Side-chain choices for a minibinder against ubiquitin carboxyl-hydrolase

How does a small protein grip a surface where charged and greasy groups lie side by side? This site on ubiquitin carboxyl-hydrolase is built from helices and loops that mix lysines and arginines with hydroxyl groups and hydrophobic side chains. Covering nonpolar surface generally pays, but every polar group taken out of water needs a new partner.

We compare a series of candidates derived from an 89-residue minibinder. Each is made from the incumbent, the best design so far, and judged against it. All the structures and binding outcomes here are computed predictions, and none has been measured.

Target sequence: MSDTKRKTGRPSKYSDEMAENICEKIANGRSLRSICAEDGMPTTSTVCKWLIENKEFSEQYARARDKQADYFAEEIIEIADSAEAESAAVAKAKLQIDARKWAASKIAPKKYGDKVEQQITGNLAIQADVKLSDLFLSDEE

Starting binder: SLRDSEGHYYIQVNTEEDENGNVYLEIYDVPSADDDYPEEPARTIYLPRPPRSTSELTRILRENGFEPVEPPLIITEGMYVFRVRPPQQ

This is the structural model for those sequences.
């Protein structure tokens, strides 16, 4: 057969290497927006198109986001354990912890989600108080 | 705009909240691979509260004339992509 070059993959922006790079950074706690802000990285819109077009990448990305939630959860413990016993340091640690708790809860809600604060605005708190020893009763509500 | 082989298209749906606490969806038609993303949403839909699930978001889109054919792809917090049927089929 000819040894003319087979057409190499296109476009040059998407590659398995770039996909791995993005997913590795996601798994290590980087936000997609911050990754895409780096020189030489695709825009968030470009990544969106790649996720649509490449099922394998979309699955890899989903796994990386799950690991990102775990990364934030582990970081919370380390921030709390390393905070200096001084009011400004504690206040900063609290901010960092709250941000990471929020992020993990949105990324992996089944694993890290807050129980929905069922609108304490509602009548809901009273009914929730009643059920606990028997889930059957709670699903009648 | 980006199309699959059956003529479905894709919309990007961003959940937003303004400074007054009003919640809304911005809906963009996802462009073909070589085109730029539009700077303005094709549509804005105001909501009484944030959607509590992707199932609720899907229902809201159906009520507003879209027909998603599968659950959304979650891009990042507040940013979803739906594959939808063409509006005039």

1. Binder D35 sits in a loop and has a backbone hydrogen bond with target K49, while binder T76, on strand 4, grazes target R65. Is D35->Y + T76->W predicted to give a stronger or weaker binder than the starting design? Prediction: weaker, so the start remains the incumbent. The candidate has no reliable placement on the target. Two large aromatic groups may be hard to accommodate, but this pair cannot tell us which matters.

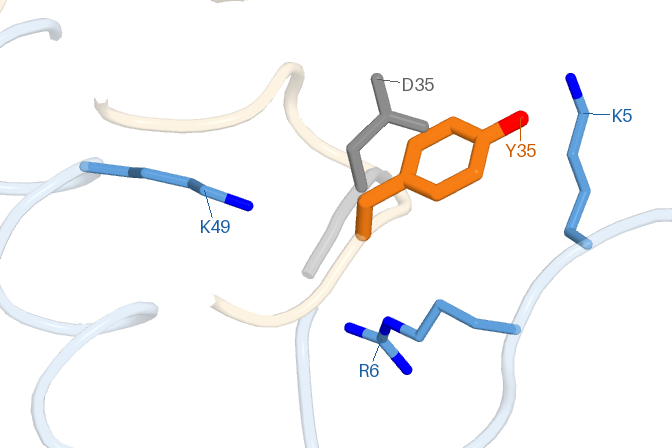
The binder's D35->Y substitution, with the old side chain in gray, the new one in orange, and target K5, R6 and K49 in blue. These views use one predicted model apiece and draw its polar contacts as dashes; only those that persist from model to model count as bonds in the text.

2. Binder L73, on strand 4, rests against L51 in a target helix. With L73->M, would we expect the binder to hold on more firmly? Prediction: yes, more firmly, and this candidate becomes the incumbent. Methionine keeps the contact with target L51, the pose shifts, and binder E77 gains a backbone hydrogen bond with target R33. A flexible, unbranched side chain may preserve the hydrophobic contact while letting the binder settle more comfortably.

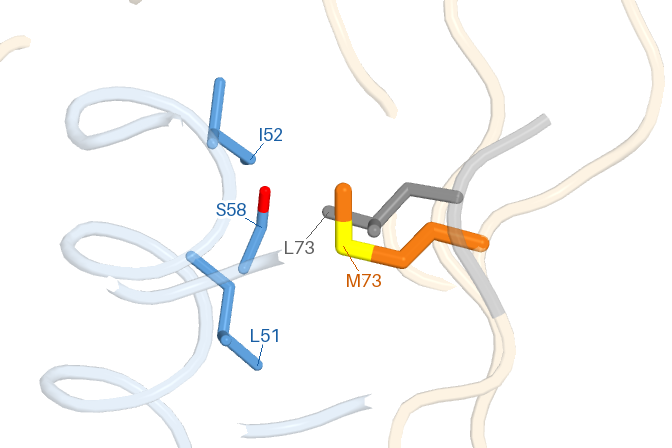
L73->M on the binder, shown with target L51, I52 and S58.

3. Return to binder D35 and its backbone hydrogen bond with target K49. The claim is that D35->W makes a better predicted binder. Agree or disagree? Prediction: disagree, it is about equal, and D35 stays. The tryptophan lies against target S45 and K49 and has a backbone hydrogen bond with target T46. In the altered pose, binder P31 gains a backbone hydrogen bond with target K49, while binder Y37 loses contact with that lysine. The gains and losses plausibly cancel.

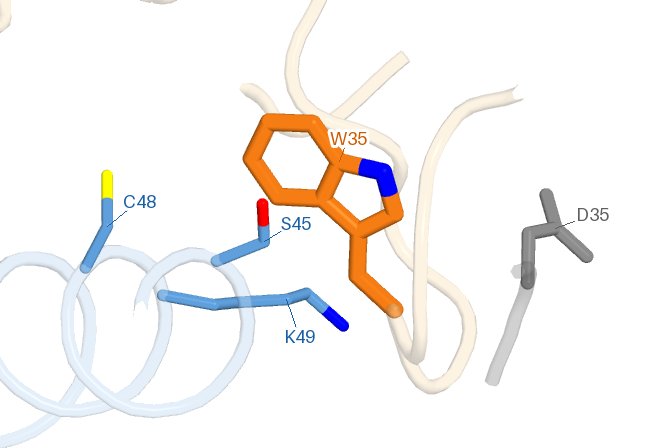
D35->W with target S45, C48 and K49, the old binder laid onto the new pose.

4. Binder Q12, on strand 1, only brushes target S45 and C48. Would you expect Q12->A to be favorable for binding? Prediction: no, highly unfavorable, and we keep glutamine. No dependable bound arrangement emerges. The light contacts hardly explain so large a loss, although trimming the side chain to a methyl removes an amide that could pair with nearby target hydroxyls.

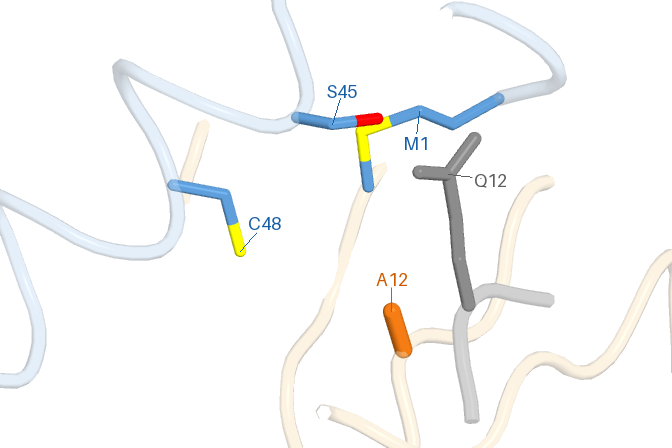
Q12->A on the binder, shown with target M1, S45 and C48.

5. In the incumbent, binder T76 lightly touches target L32, R33 and R65. If you tried T76->W alone, what would you anticipate for binding? Prediction: a steep decline, so the incumbent stands. Tryptophan presses against target S31, L32, R65 and Q68, but binder E77 loses its backbone hydrogen bond with target R33, and binder Y37 loses contact with target K49. The bulky ring seems to win its contacts at the expense of more useful ones.

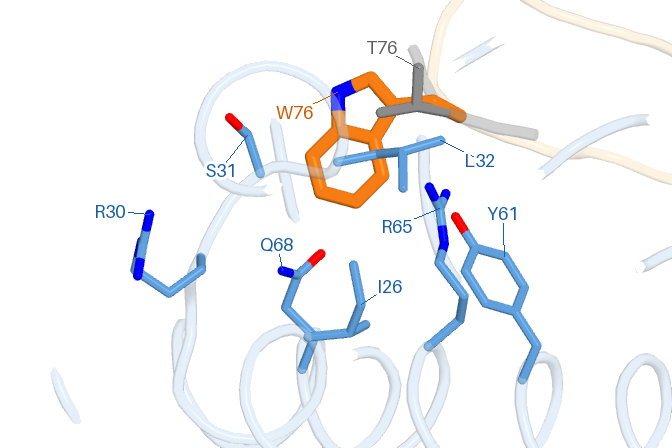
T76->W on the binder, with target residues including S31, L32, R65 and Q68.

6. Binder Y10, on strand 1, leans on target I52, and binder S32, in a loop, has a backbone hydrogen bond with target K49. Would Y10->F + S32->A be expected to mature affinity? Prediction: yes, modelled affinity rises, and both substitutions carry forward. The pose adjusts, with both contacts preserved. Each substitution removes a hydroxyl, which might lower the cost of shedding water, but neither can be credited separately.

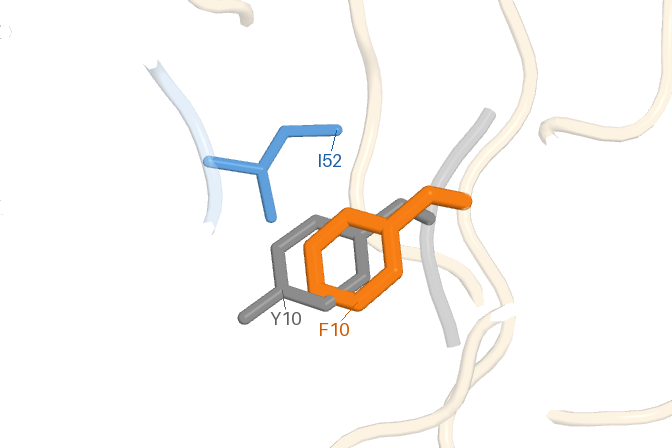
Y10->F on the binder, shown with target I52.

7. Two binder loop residues meet polar surface: D34 contacts target S12 and T46, and Y37 contacts target S45. Should D34->N + Y37->L give a stronger or weaker predicted binder? Prediction: much weaker, and the pair is dropped. N34 only skims target K49, L37 scarcely reaches target S45, and binder L2 parts from target E53 as the pose moves. Losing a negative charge near lysine could be responsible, as could losing the broad aromatic ring.

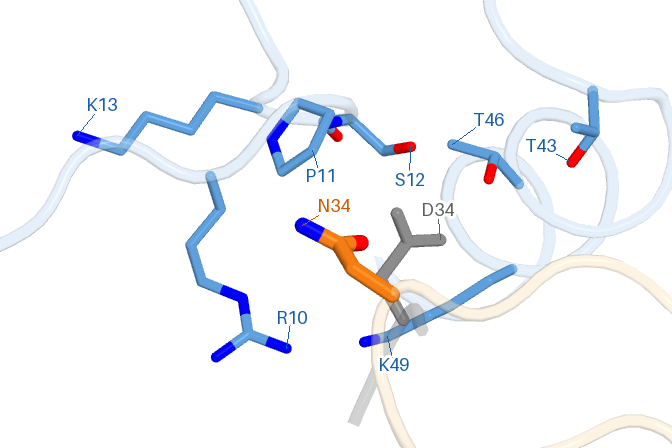
D34->N on the binder, with target residues including S12, T46 and K49.

8. Binder P71, in a loop, has no lasting contact with the target, whereas binder M79, on strand 5, sits against target T44. With P71->H + M79->K, would the modelled grip be firmer? Prediction: no, far less firm, and neither substitution is kept. The binder cannot be placed with confidence. Lysine may bring an unwelcome charge to a basic surface, or losing proline may loosen the loop.

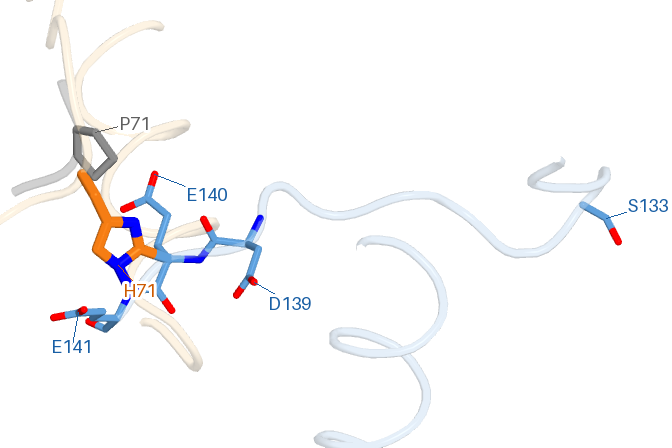
P71->H on the binder, shown with target S133, D139, E140 and E141.

9. Binder A32 has a backbone hydrogen bond with target K49. Suppose someone claims that A32->P improves predicted binding. Do you agree? Prediction: disagree, it is far worse, and alanine stays. Proline makes no consistent target contact. The binder also moves, separating its L2 from target I52 and E53 and its I75 from target L51. Proline's ring restricts the backbone, probably forcing a loop shape that disturbs the wider interface.

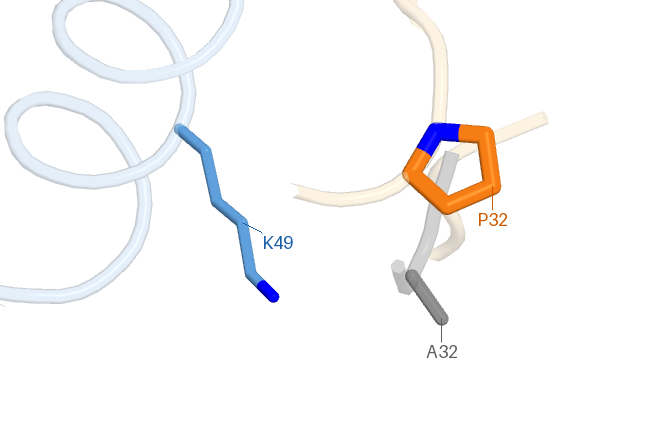
A32->P on the binder, shown with target K49.

10. Next along the loop, binder A33 also has a backbone hydrogen bond with target K49. Could you say whether A33->S is likely to favor binding? Prediction: it is neutral, and the incumbent is unchanged. The pose shifts, leaving serine in only glancing contact with target K49. This suggests that the hydrogen bond is dispensable and that a small polar group is tolerated here.

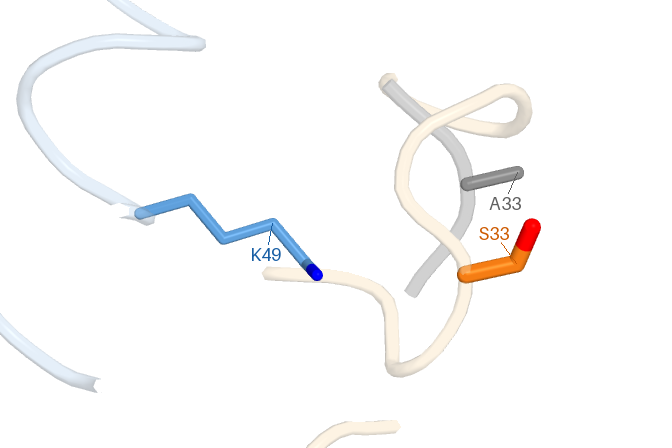
A33->S on the binder, shown with target K49.

11. Binder Y80, on strand 5, has no persistent partner on the target. What would you anticipate for binding from Y80->L? Prediction: a decline, so tyrosine remains. Leucine finds no regular partner either, but the pose changes and binder L2 loses touch with target E53. Direct contacts at position 80 do not explain the result; tyrosine may help support the binder's own structure.

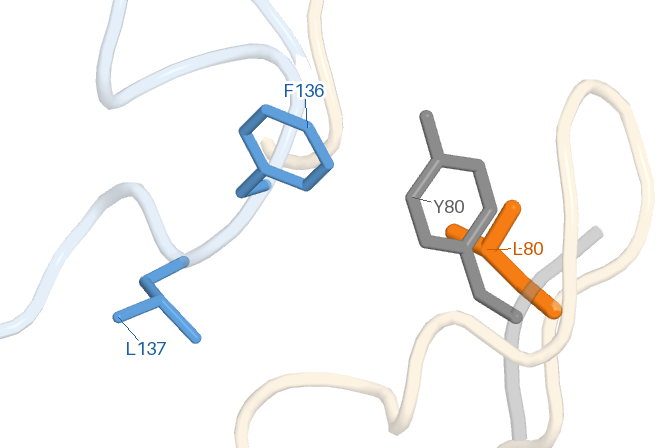
Y80->L on the binder, shown with target F136 and L137.

12. Binder L2, in a loop, lies against target I52 and E53. Binder I75, on strand 4, nestles against target C48 and L51 and has a backbone hydrogen bond with target Y61. Would L2->M + I75->K count as maturing predicted affinity? Prediction: no, it erodes it severely, and both are discarded. No trustworthy pose results. Placing lysine's charge against a hydrophobic patch is the likelier cause, though the two substitutions are not separated here.

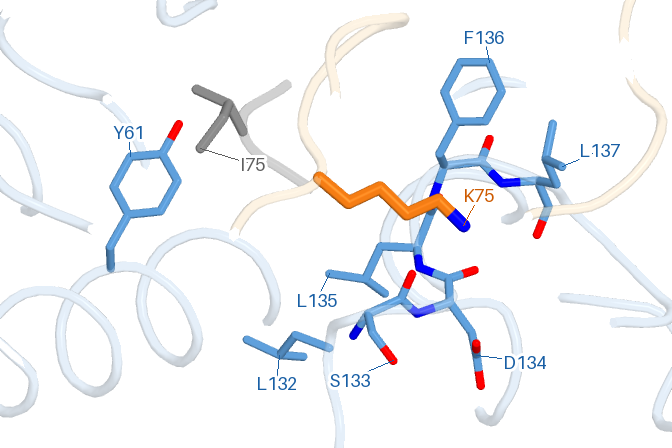
I75->K with the variant laid onto the earlier design's pose, among target residues including Y61, L132, L135 and F136.

13. Consider binder Y80 again, still without a regular target contact. Is Y80->F, which keeps the ring, expected to bind more strongly or more weakly than the incumbent? Prediction: more weakly, and Y80 is retained. The pose moves, and phenylalanine likewise makes no sustained contact. Since both leucine and phenylalanine fall short, the hydroxyl may matter, for a reason the interface contacts do not reveal.

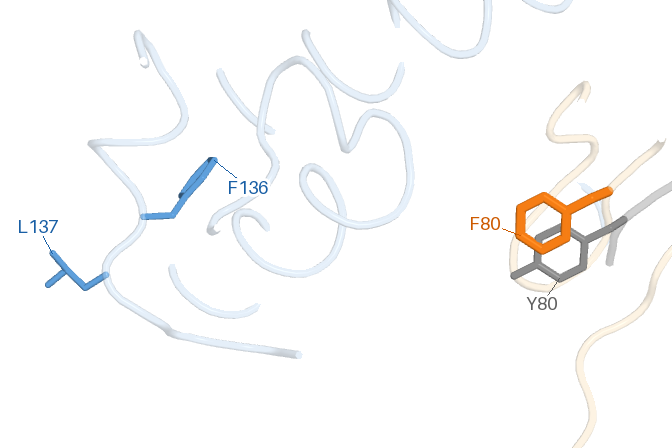
Y80->F on the binder, shown with target F136 and L137.

14. Binder E77, in a loop, rests on target W102 and has a backbone hydrogen bond with target R33. With E77->Q, would you expect a firmer hold? Prediction: no, a less firm one, so glutamate stays. Glutamine preserves the hydrogen bond but loses target W102 as the binder repositions. The two side chains are similar in size, which points to negative charge as useful on this basic surface.

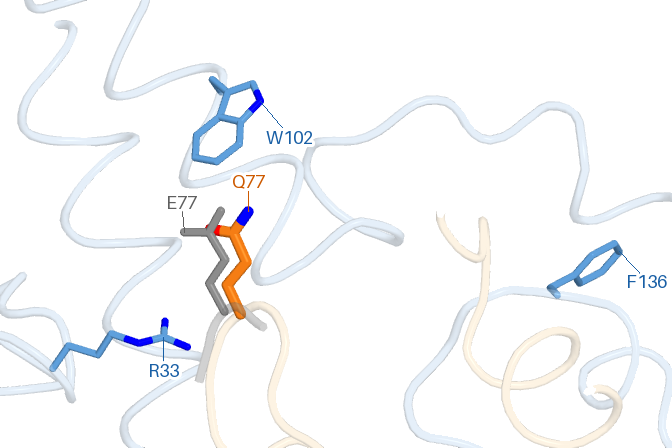
E77->Q on the binder, shown with target R33, W102 and F136.

15. Binder I75 covers target C48 and L51 and shares a backbone hydrogen bond with target Y61. The claim is that I75->T gives a better computed binder. Agree or disagree? Prediction: disagree, it is much worse, and isoleucine is kept. The candidate has no convincing docked position. Threonine retains the branching but is smaller and polar, so this position appears to need hydrophobic bulk, consistent with the candidate that carried lysine here.

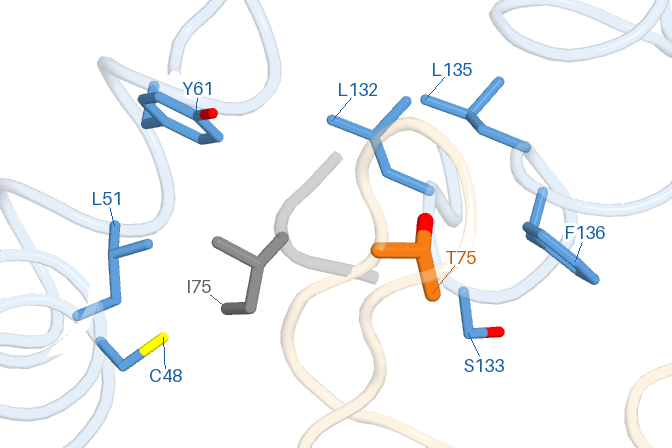
I75->T with the variant laid onto the earlier design's pose, among target residues including C48, L51 and Y61.

16. Binder T76 now sits against target L32. Would you expect T76->E to be favorable for binding? Prediction: yes, favorable, and we have a new incumbent. Glutamate contacts target S31 and L32, hydrogen bonds to the backbone of target L32 and R33, and forms a salt bridge with that arginine. In the adjusted pose, binder T15 gains a backbone hydrogen bond with target R33, and binder I75 settles against target Y61. A carboxylate can satisfy both backbone NH groups and a positive charge, which probably explains why it suits a place where tryptophan does not.

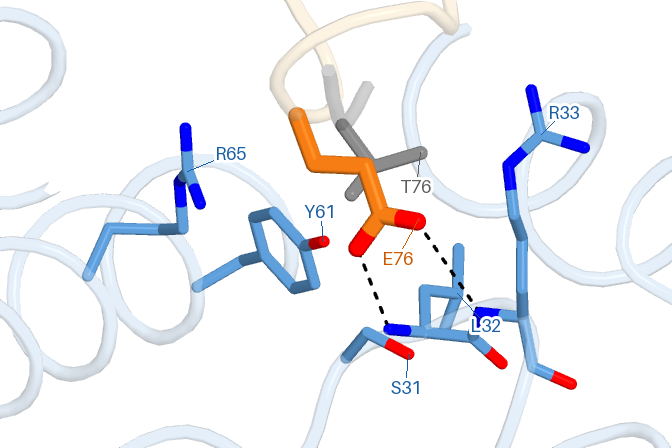
T76->E on the binder, shown with target S31, L32, R33, Y61 and R65.

17. Binder M79 lies along target R33 and T44. If you tried M79->T, what binding outcome would you anticipate? Prediction: a large decline, and methionine stays. Threonine only brushes target R33, T44 and C48. As the pose shifts, binder A32 and A33 gain backbone hydrogen bonds with target K49, and binder Y37 meets target S45. However, binder Q12 loses its hydrogen bond to target T44, and binder D34 its salt bridge with target K49. Methionine's long, uncharged side chain seems to seat the binder so that these interactions can form.

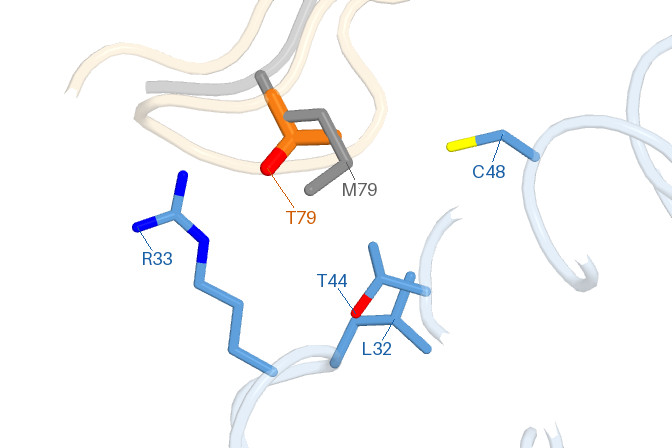
M79->T on the binder, shown with target L32, R33, T44 and C48.

18. Binder E16, on strand 1, forms a salt bridge with target R33. Would E16->D be expected to mature affinity? Prediction: no, computed affinity stays flat, and the incumbent holds. The shorter aspartate has no stable contact with the target. The lost bridge apparently contributes little, perhaps because binder E76 already pairs with the same arginine.

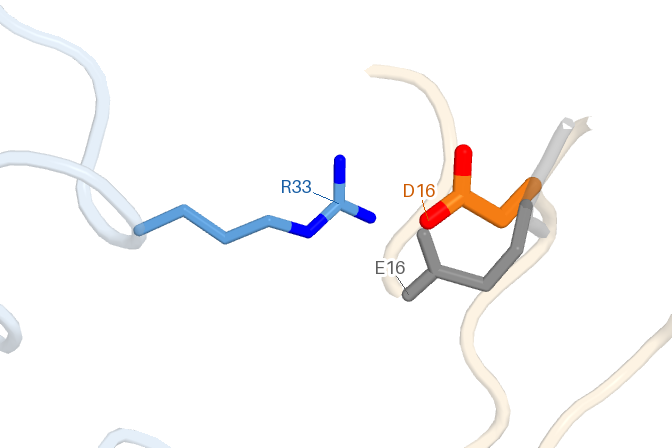
E16->D on the binder, shown with target R33.

19. Binder N14, on strand 1, leans against target R33, while binder M73 now only grazes target L51. Is N14->Q + M73->Y predicted to bind more strongly or more weakly? Prediction: more weakly, and neither is adopted. Q14 hydrogen bonds to target T44, and Y73 makes faint contact with target L51, Y61 and L132. The binder shifts so that its P31 meets target K49, but its Q12 loses the hydrogen bond to target T44, its D34 the salt bridge with target K49, and its V81 the contact with target C48. Q14 may compete with Q12, or the tyrosine may nudge the binder aside.

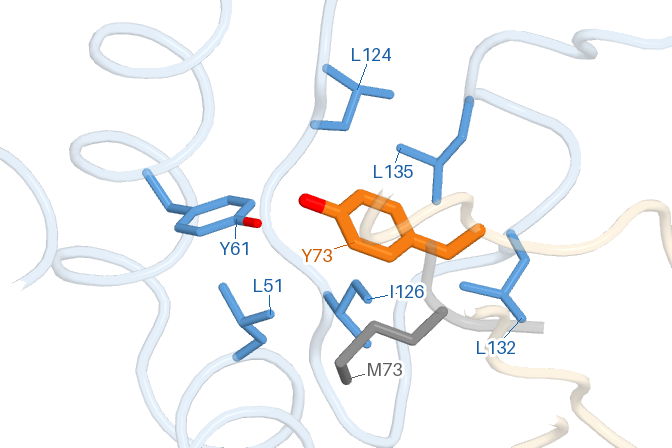
M73->Y on the binder, with target residues including L51, Y61 and L132.

The best design overall is candidate 16, which carries Y10->F + S32->A + L73->M + T76->E. It is predicted to bind far better than the start, and its interface is modelled with confidence.

Final binder: SLRDSEGHYFIQVNTEEDENGNVYLEIYDVPAADDDYPEEPARTIYLPRPPRSTSELTRILRENGFEPVEPPMIIEEGMYVFRVRPPQQ

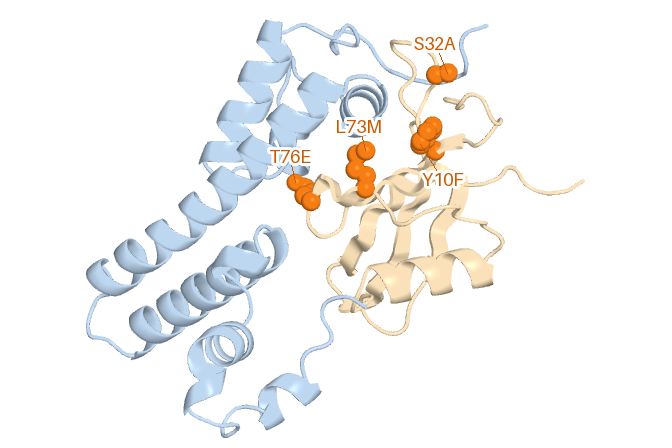
The whole final complex, with the target in pale blue, the binder in pale orange, and the side chains that differ from the start as orange spheres.

What, then, does this target want from a binder? The predictions favor hydrophobic cover for the helical patch formed by target C48, L51, I52 and Y61. Binder I75 appears central, joined by L2, F10 and V81, and methionine is preferred to leucine at binder position 73. Beside that patch, they favor a long, uncharged side chain at binder 79, lying against target R33 and T44, and glutamine at binder 12, which in the final model hydrogen bonds to target T44 and S45.

The predictions also favor well-placed negative charge. Binder E76 engages both the backbone and the side chain of target R33, and glutamate outperforms glutamine at binder 77. Binder D34 and E39 pair with target K49 and R6 respectively, though neither is tested alone, and the tolerance of aspartate at binder 16 warns us that a salt bridge can be expendable.

The modelled outcomes argue against polar or charged residues at binder 75, tryptophan at 76, shortening 12 or 79, proline at 32, and replacing Y80 with leucine or phenylalanine. Binder positions 33 and 35 each accept a substitution without evident gain. Added bulk and extra contacts are not enough here: the predictions favor side chains that match their part of the surface while leaving the rest of the interface well seated.